The surface this binder covers on its target, a nuclear transport factor 2 family protein from a Chloroflexota bacterium, is a hydrophobic patch of strand and helix residues, bordered by loops that carry several arginines and acidic side chains.

Target sequence: MSVDDRLAILDRIARYSYAWDGRDSDAYAALFTEDGVFEVYTGGDEPVIHNEGRAAIHAWARSIHTGEDPGLRRHPPGEQTRHNQSGTIFDELGGDHARTRSMLLSARQGPDDAIPVPSTTGVYSDEWRRTPEGWRIARRTLRMDIPRAR

The binder is a 94-residue helical minibinder with this starting sequence: SPDMEPLDLHRAFRAHLDNWARLANAPASVIPSGTFNRLIDRETRALYALGLQALRQLARLRNKKAPPTGRERRQMATFRKIAAGLKGVISYLV

A model of the two together, with the target as the first chain:
Amino acid sequence: MSVDDRLAILDRIARYSYAWDGRDSDAYAALFTEDGVFEVYTGGDEPVIHNEGRAAIHAWARSIHTGEDPGLRRHPPGEQTRHNQSGTIFDELGGDHARTRSMLLSARQGPDDAIPVPSTTGVYSDEWRRTPEGWRIARRTLRMDIPRAR
Amino acid sequence: SPDMEPLDLHRAFRAHLDNWARLANAPASVIPSGTFNRLIDRETRALYALGLQALRQLARLRNKKAPPTGRERRQMATFRKIAAGLKGVISYLV
């Protein structure tokens, strides 16, 4: 419930983006609790991605980062992403738990892009737990903004 | 848009996914980057719309109070295939 706790959580939020954008799957997964959850909604009431447990989050992140994902697309060689998180608010902050929301604006730039290309906007809603190793993400939910049909 | 029949929805989703995959895997020297961005964006938007419809229809079947029929279980399997494809596309974007 201290300023130090707020700063530690803000540091972890920033580390999330550096780990993902640096393709450091080990550092990325370590930001979560052992039973942590990562999920993504793109509209509707069902998540499109639901990874339960640090091991599942790690395997998923590694498959994306290395291009060995059974999915259809690899990151092009030389493409750099930036997941900019901003506007973080603490909806709850207790001794051993917290809830935050952070805005996401991401961009990518590949070798053929003269300027960065915007990619994703959305909101992260996070549940945090204090562990013996420090604050960790117990649940991160990304709600992506999607274009509506007109 | 009205809900599509499961097999029609899957066929439409599959067609856009195949196009998306061809674009995503094309060598950079084959397609000018402006054209690539327009085409990949168009396919991605279609995949969102069709994939979200599949997720909505799957949720309706899961939320029925009665146990699913054999036909409904086959429909759910079809929607799950579409959901897995959407997960692959979204995993690239997040």

Its first helix meets the target loop around Arg73, its second runs past target Glu46 and Ile146, and its third helix and tail lie against target Val48, Ile49 and Trp60. However reasonable they look, the structures and binding effects described here are all computed, not measured. Each candidate is built on, and compared with, the best variant so far, called the working design.

The first candidate combines Ala59Lys with Ser91Arg and is predicted to be harmful. Beforehand, binder Ala59 rests against target Glu46, while Ser91 in the third helix hydrogen-bonds to target Trp60 and fits against it and Ile64. The mutant cannot be placed reliably on the target, so there are no new contacts to read. Arginine may be too big for the serine's spot, but the two mutations cannot be separated.

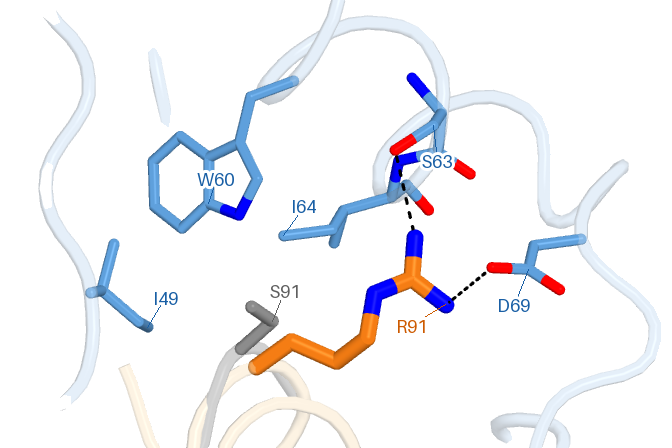
Ser91Arg, with the old side chain in gray, the new one in orange, and target residues including Trp60 and Ile64 in blue. Only one of the repeated predictions is pictured each time, with dashes for its possible hydrogen bonds; the text follows the consensus of the predictions, so the two can differ.

Leu52Glu, in the second helix, is predicted to be helpful. The leucine only leans on target Gly43, whereas the glutamate hydrogen-bonds to target Thr42. A polar side chain probably suits this loop better, even though binder Arg45 loses its contact with target Pro147. Glu52 enters the working design.

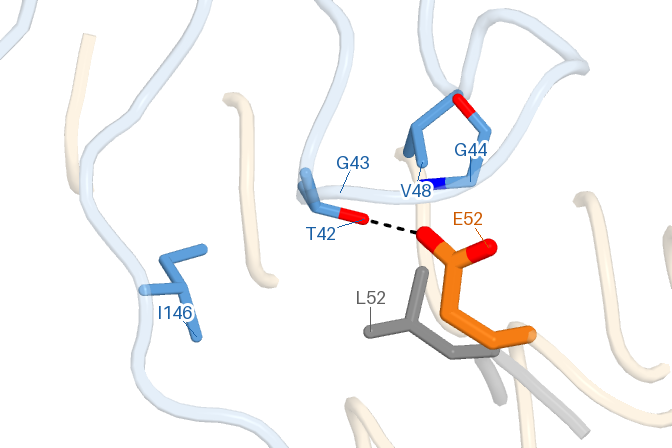
Leu52Glu beside target Thr42, Gly43 and Gly44.

At the end of the third helix, Tyr92Gln is predicted to be helpful and is kept. The tyrosine hydrogen-bonds to target Arg73 and Arg108 and lies against Arg73 and His75. Glutamine retains only the packing against Arg73, but the backbone of binder Val94 gains a hydrogen bond to target Trp20. Perhaps the slimmer side chain lets the tail settle better, outweighing the local losses.

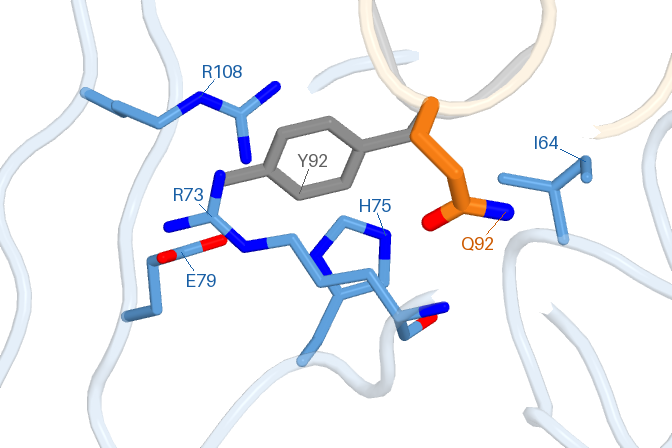
Tyr92Gln with target Arg73, His75 and Arg108.

Ala24Leu is predicted to be harmless but brings no gain, so alanine stays. This first-helix position already touches target Arg73, and leucine reaches Arg74 as well. Meanwhile the binder's own Trp20 loses contact with Arg73, so one contact may simply replace another.

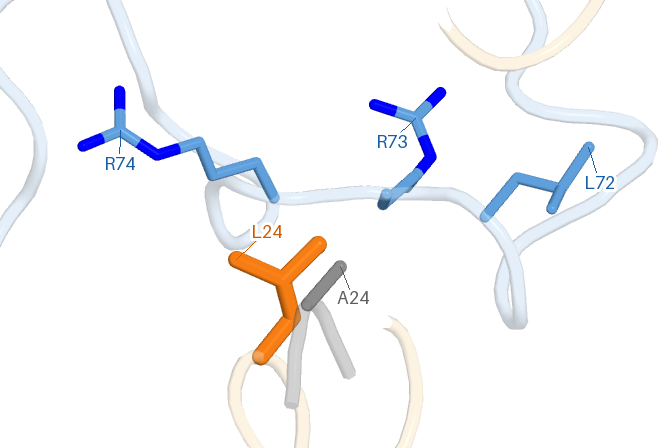
Ala24Leu next to target Leu72, Arg73 and Arg74.

Together, Asn25Gln and Ser91Ile are predicted to be very harmful. In the first helix, Asn25 grazes target Leu72, Arg73 and Arg74, while Gln25 has no lasting contact. Ile91 still meets target Ile64 but gives up both the hydrogen bond and the packing with Trp60. Binder Ala28, Lys87 and Ile90 also lose contacts with target Asp112, Asn51 and Ile49, respectively. A branched side chain at 91 may unseat the third helix, though that mutation is not tested alone.

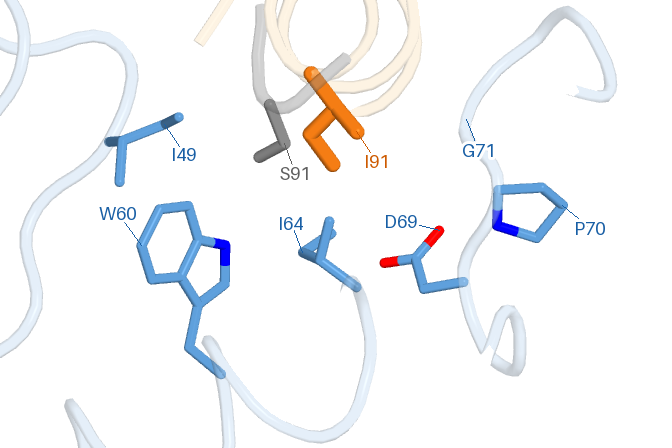
Ser91Ile among target Ile49, Trp60 and Ile64.

For Tyr48Ile, in the second helix, the predicted effect is helpful. Both side chains lie against target Ile146, and isoleucine also touches target Thr42. A compact aliphatic group plausibly fits between those loop residues better than a long aromatic one. The working design takes on Ile48.

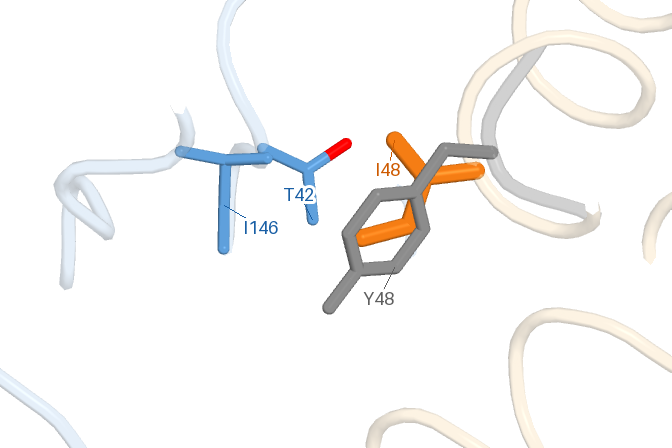
Tyr48Ile with target Thr42 and Ile146.

Ile90Gln is predicted to be severely harmful. From the third helix, isoleucine nestles against target Thr42, Val48 and Ile49. Glutamine only brushes target Ile49, Trp60 and Ile64, and the binder sits differently on the target. The likely reason is that an amide is a poor substitute for hydrocarbon on these nonpolar strand residues, which points to Ile90 as an anchor.

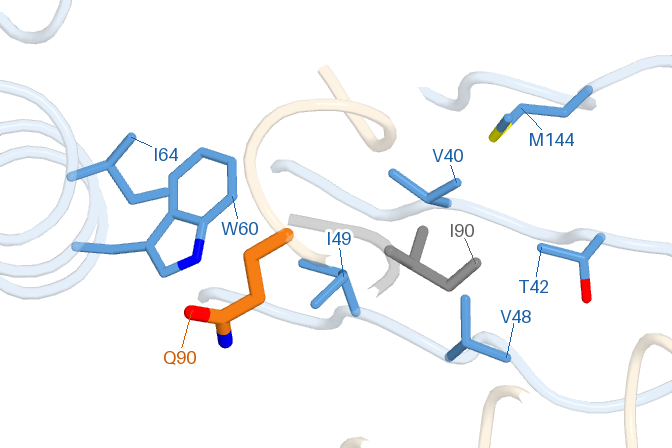
Ile90Gln with target residues including Thr42, Val48, Ile49 and Trp60.

The candidate carrying Leu55Tyr comes out as harmful in the prediction. Either residue at this second-helix position contacts target Glu46 and Val48. With tyrosine, however, binder Glu52 loses its hydrogen bond to target Thr42, and binder Ala59 leaves Glu46. The larger ring seems to keep its own contacts at the expense of its neighbours, a helical turn away on each side.

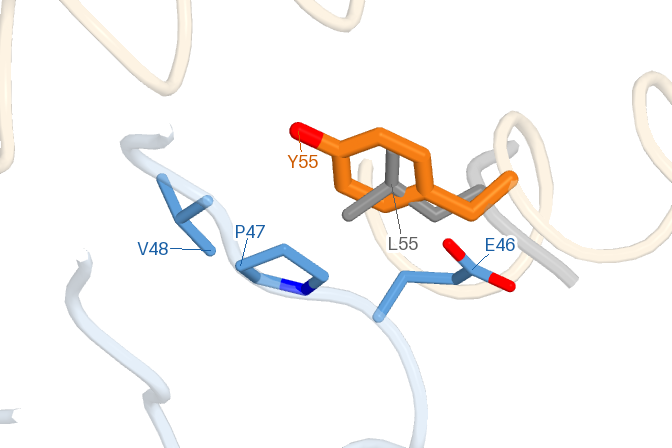
Leu55Tyr alongside target Glu46, Pro47 and Val48.

Leu86Lys, in the third helix, is predicted to be strongly harmful. Leucine covers target Val48, and with lysine no dependable bound arrangement emerges. The new contacts are therefore unknown, but putting a charge against a valine would be expected to cost hydration without offering a partner in return.

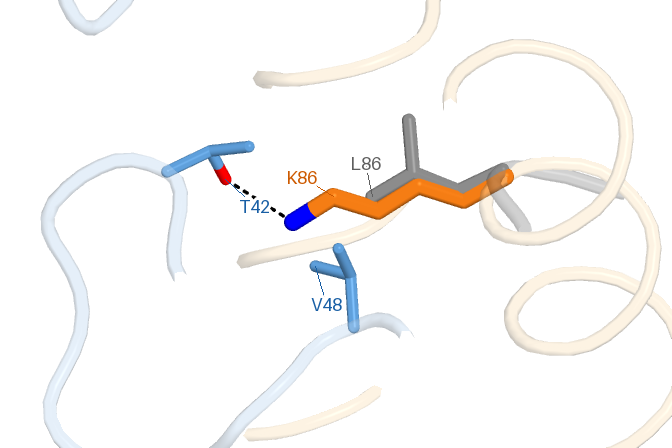
Leu86Lys near target Thr42 and Val48.

Pairing Ala21Asp with Phe36Arg is predicted to be helpful, and both are carried forward. Neither original residue has a consistent target contact. Asp21 in the first helix just reaches target Arg73, and Arg36 in the second skims target Pro76. The clearer changes are nearby, where binder Ser33 now touches target Asp112, and binder Ser33 and Asn37 both hydrogen-bond to target Asp113. The new charges may complement the target's basic and acidic loops, but neither mutation can be credited alone.

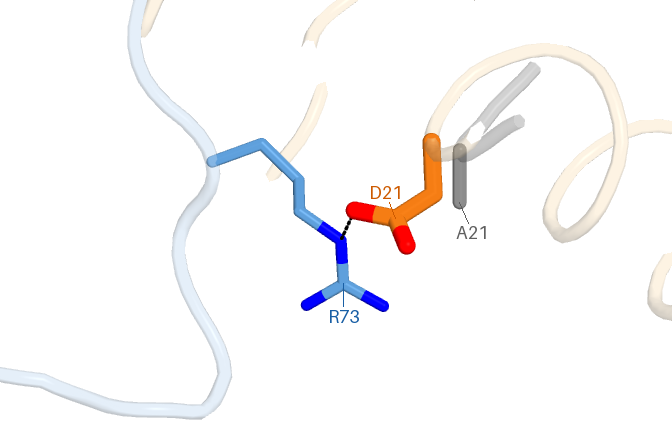
Ala21Asp and target Arg73.

Asp21Glu plus Ile48Tyr is predicted to be harmful. Glu21 engages target Arg73 more fully than aspartate does, lying against it and hydrogen-bonding to its backbone, and binder Asn25 gains a bond to the backbone of target His75. Position 48 touches target Ile146 either way, but binder Ile90 loses target Ile49. Since tyrosine at 48 has already fared worse than isoleucine on its own, it is the likelier culprit, and the added hydrogen bonds do not rescue the pair.

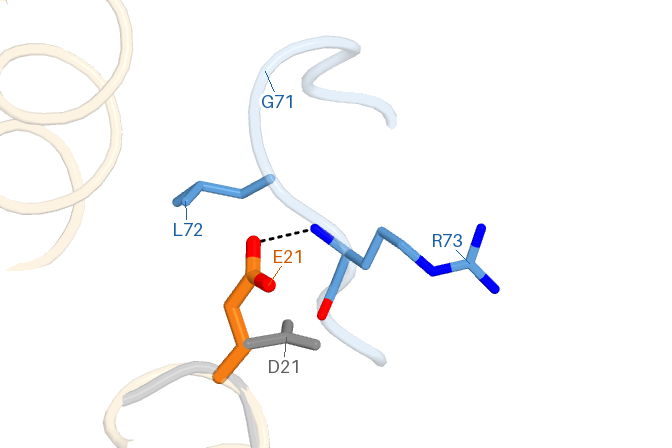
Asp21Glu by target Gly71, Leu72 and Arg73.

With Arg45Met and Ile48Gln, the predicted effect is neutral, and neither is adopted. Binder Arg45 touches target Ile146 and hydrogen-bonds to the backbone of Pro147, while methionine just rests on Pro147. Gln48 keeps isoleucine's contact with Ile146 and adds packing and hydrogen bonds to target Thr42. Elsewhere, binder Ile90 trades target Ile49 for Met144, and binder Gln92 trades target Arg74 for packing against His75. The gains and losses may cancel.

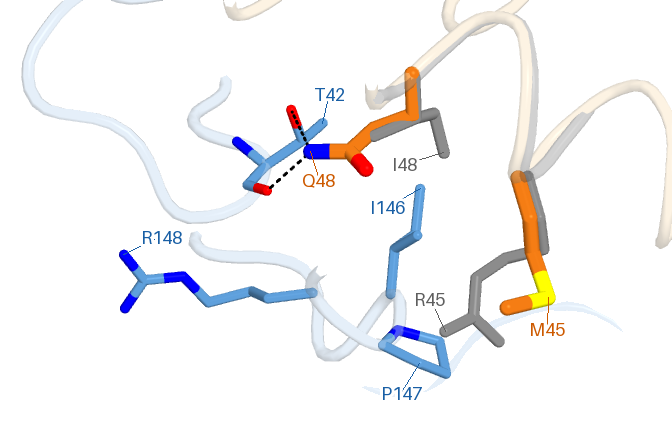
Ile48Gln and Arg45Met with target Thr42, Ile146, Pro147 and Arg148.

At the binder's C-terminus, Val94Met is predicted to be harmless, without being an improvement. Valine sits against target Val40, Trp60 and Leu142, and methionine adds target Trp20 and Met144, while one backbone hydrogen bond moves from target His83 to His75. Binder Leu93 loses Met144 and switches its backbone bond from target Thr120 to Arg108, and contacts along the target's Arg73 loop reshuffle. The site apparently accommodates either hydrophobic residue, and valine is retained.

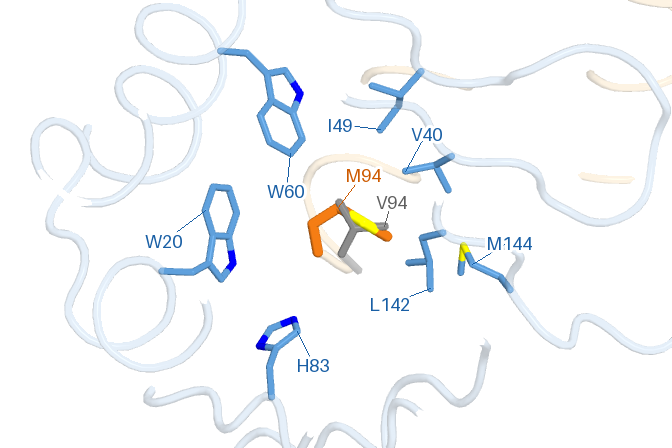
Val94Met amid target Trp20, Val40, Trp60, Leu142 and Met144.

Pro68Lys is predicted to make no real difference. Neither residue in this binder loop keeps in contact with the target, which is consistent with the result. The working design holds on to its proline.

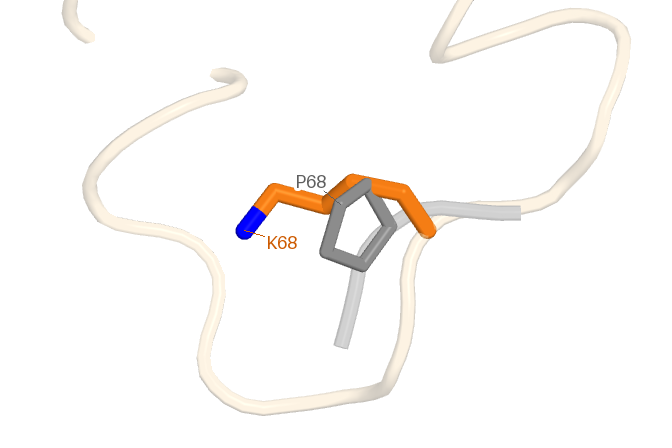
Pro68Lys, with no target residue near enough to be drawn.

The prediction for Asn37Asp, in the second helix, is also neutral, so asparagine remains. It hydrogen-bonds to target Asp113, whereas aspartate forms a salt bridge with target Arg108 but brings its negative charge close to Asp113. Binder Ser33 also lets go of target Asp112 and Asp113. Repulsion and lost contacts plausibly use up whatever the salt bridge provides.

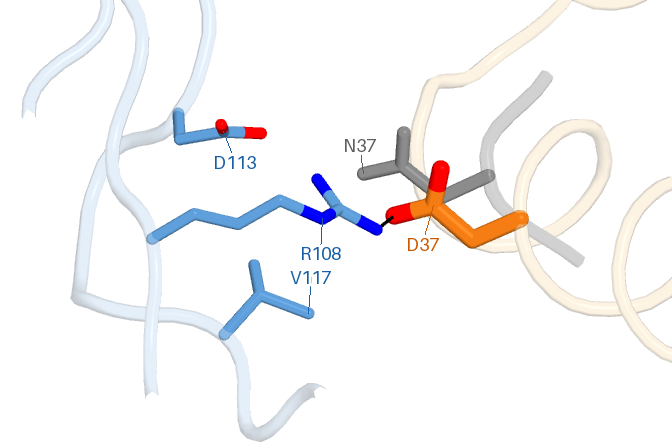
Asn37Asp with target Arg108, Asp113 and Val117.

Arg62Leu is predicted to be harmless, though no better, and is not taken up. The arginine reaches from the second helix to form a salt bridge with target Glu46, while leucine finds no stable partner. That ion pair seems to contribute little, as is common where water competes for the charges.

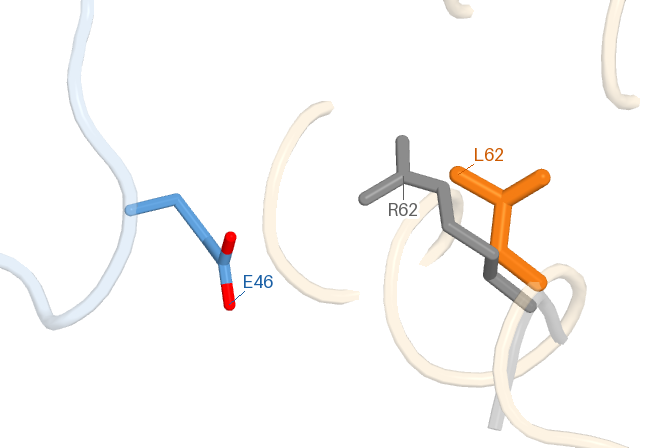
Arg62Leu and target Glu46.

Combining Trp20Asp with Ala59Lys is predicted to be harmful. Binder Trp20 lies against target Arg73, and aspartate makes no persistent contact despite its opposite charge. Lys59 keeps alanine's contact with target Glu46 and adds a salt bridge to it. Losing the aromatic surface is a plausible cause, but Lys59 appears only in pairs predicted to be harmful, so it cannot be cleared.

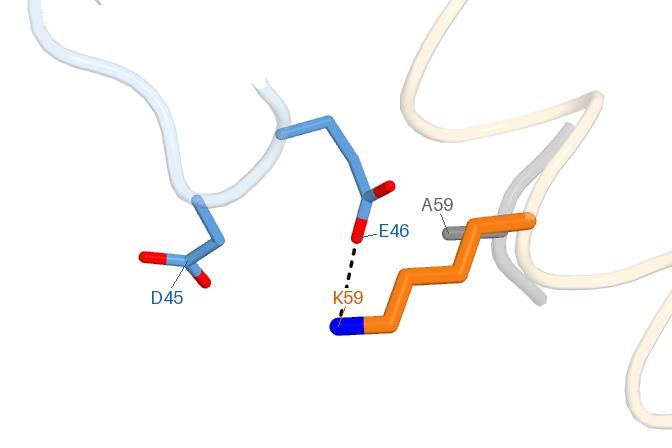
Ala59Lys beside target Asp45 and Glu46.

The best design overall carries Ala21Asp, Phe36Arg, Tyr48Ile, Leu52Glu and Tyr92Gln. It is predicted to be far better than the starting sequence, and its interface is modelled with confidence.

Its sequence: SPDMEPLDLHRAFRAHLDNWDRLANAPASVIPSGTRNRLIDRETRALIALGEQALRQLARLRNKKAPPTGRERRQMATFRKIAAGLKGVISQLV

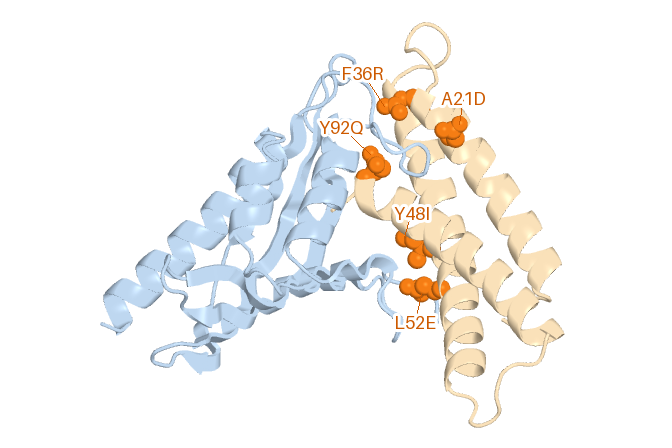
The whole final complex, with the target in pale blue, the binder in pale orange, and side chains that differ from the start as orange spheres.

What the predictions favor most is a hydrophobic face on the binder's third helix, with Leu86 and Ile90 covering target Val48 and Ile49. Next to them, they favor a small hydrogen-bonding Ser91 against target Trp60, and glutamine over tyrosine at 92. The binder's tail contributes backbone hydrogen bonds and a nonpolar side chain at 94, where valine and methionine do about equally well.

Along the second helix, the preferred binder residues are isoleucine over tyrosine at 48, leucine over tyrosine at 55, and glutamate at 52, which in the final model hydrogen-bonds to target Thr42 and Gly44 and pairs with target Arg148. Binder Asp21 and Arg36 are favored as a pair, and Trp20 in the first helix is probably worth keeping. Binder positions 24, 37, 62 and 68 tolerate the replacements tried.

The predictions argue against charged or polar groups at the hydrophobic anchors, bulky rings at 48 and 55, and probably large side chains at 91. They also give little reason to add a salt bridge or hydrogen bond at the edge of this site if it disturbs the contacts already in place.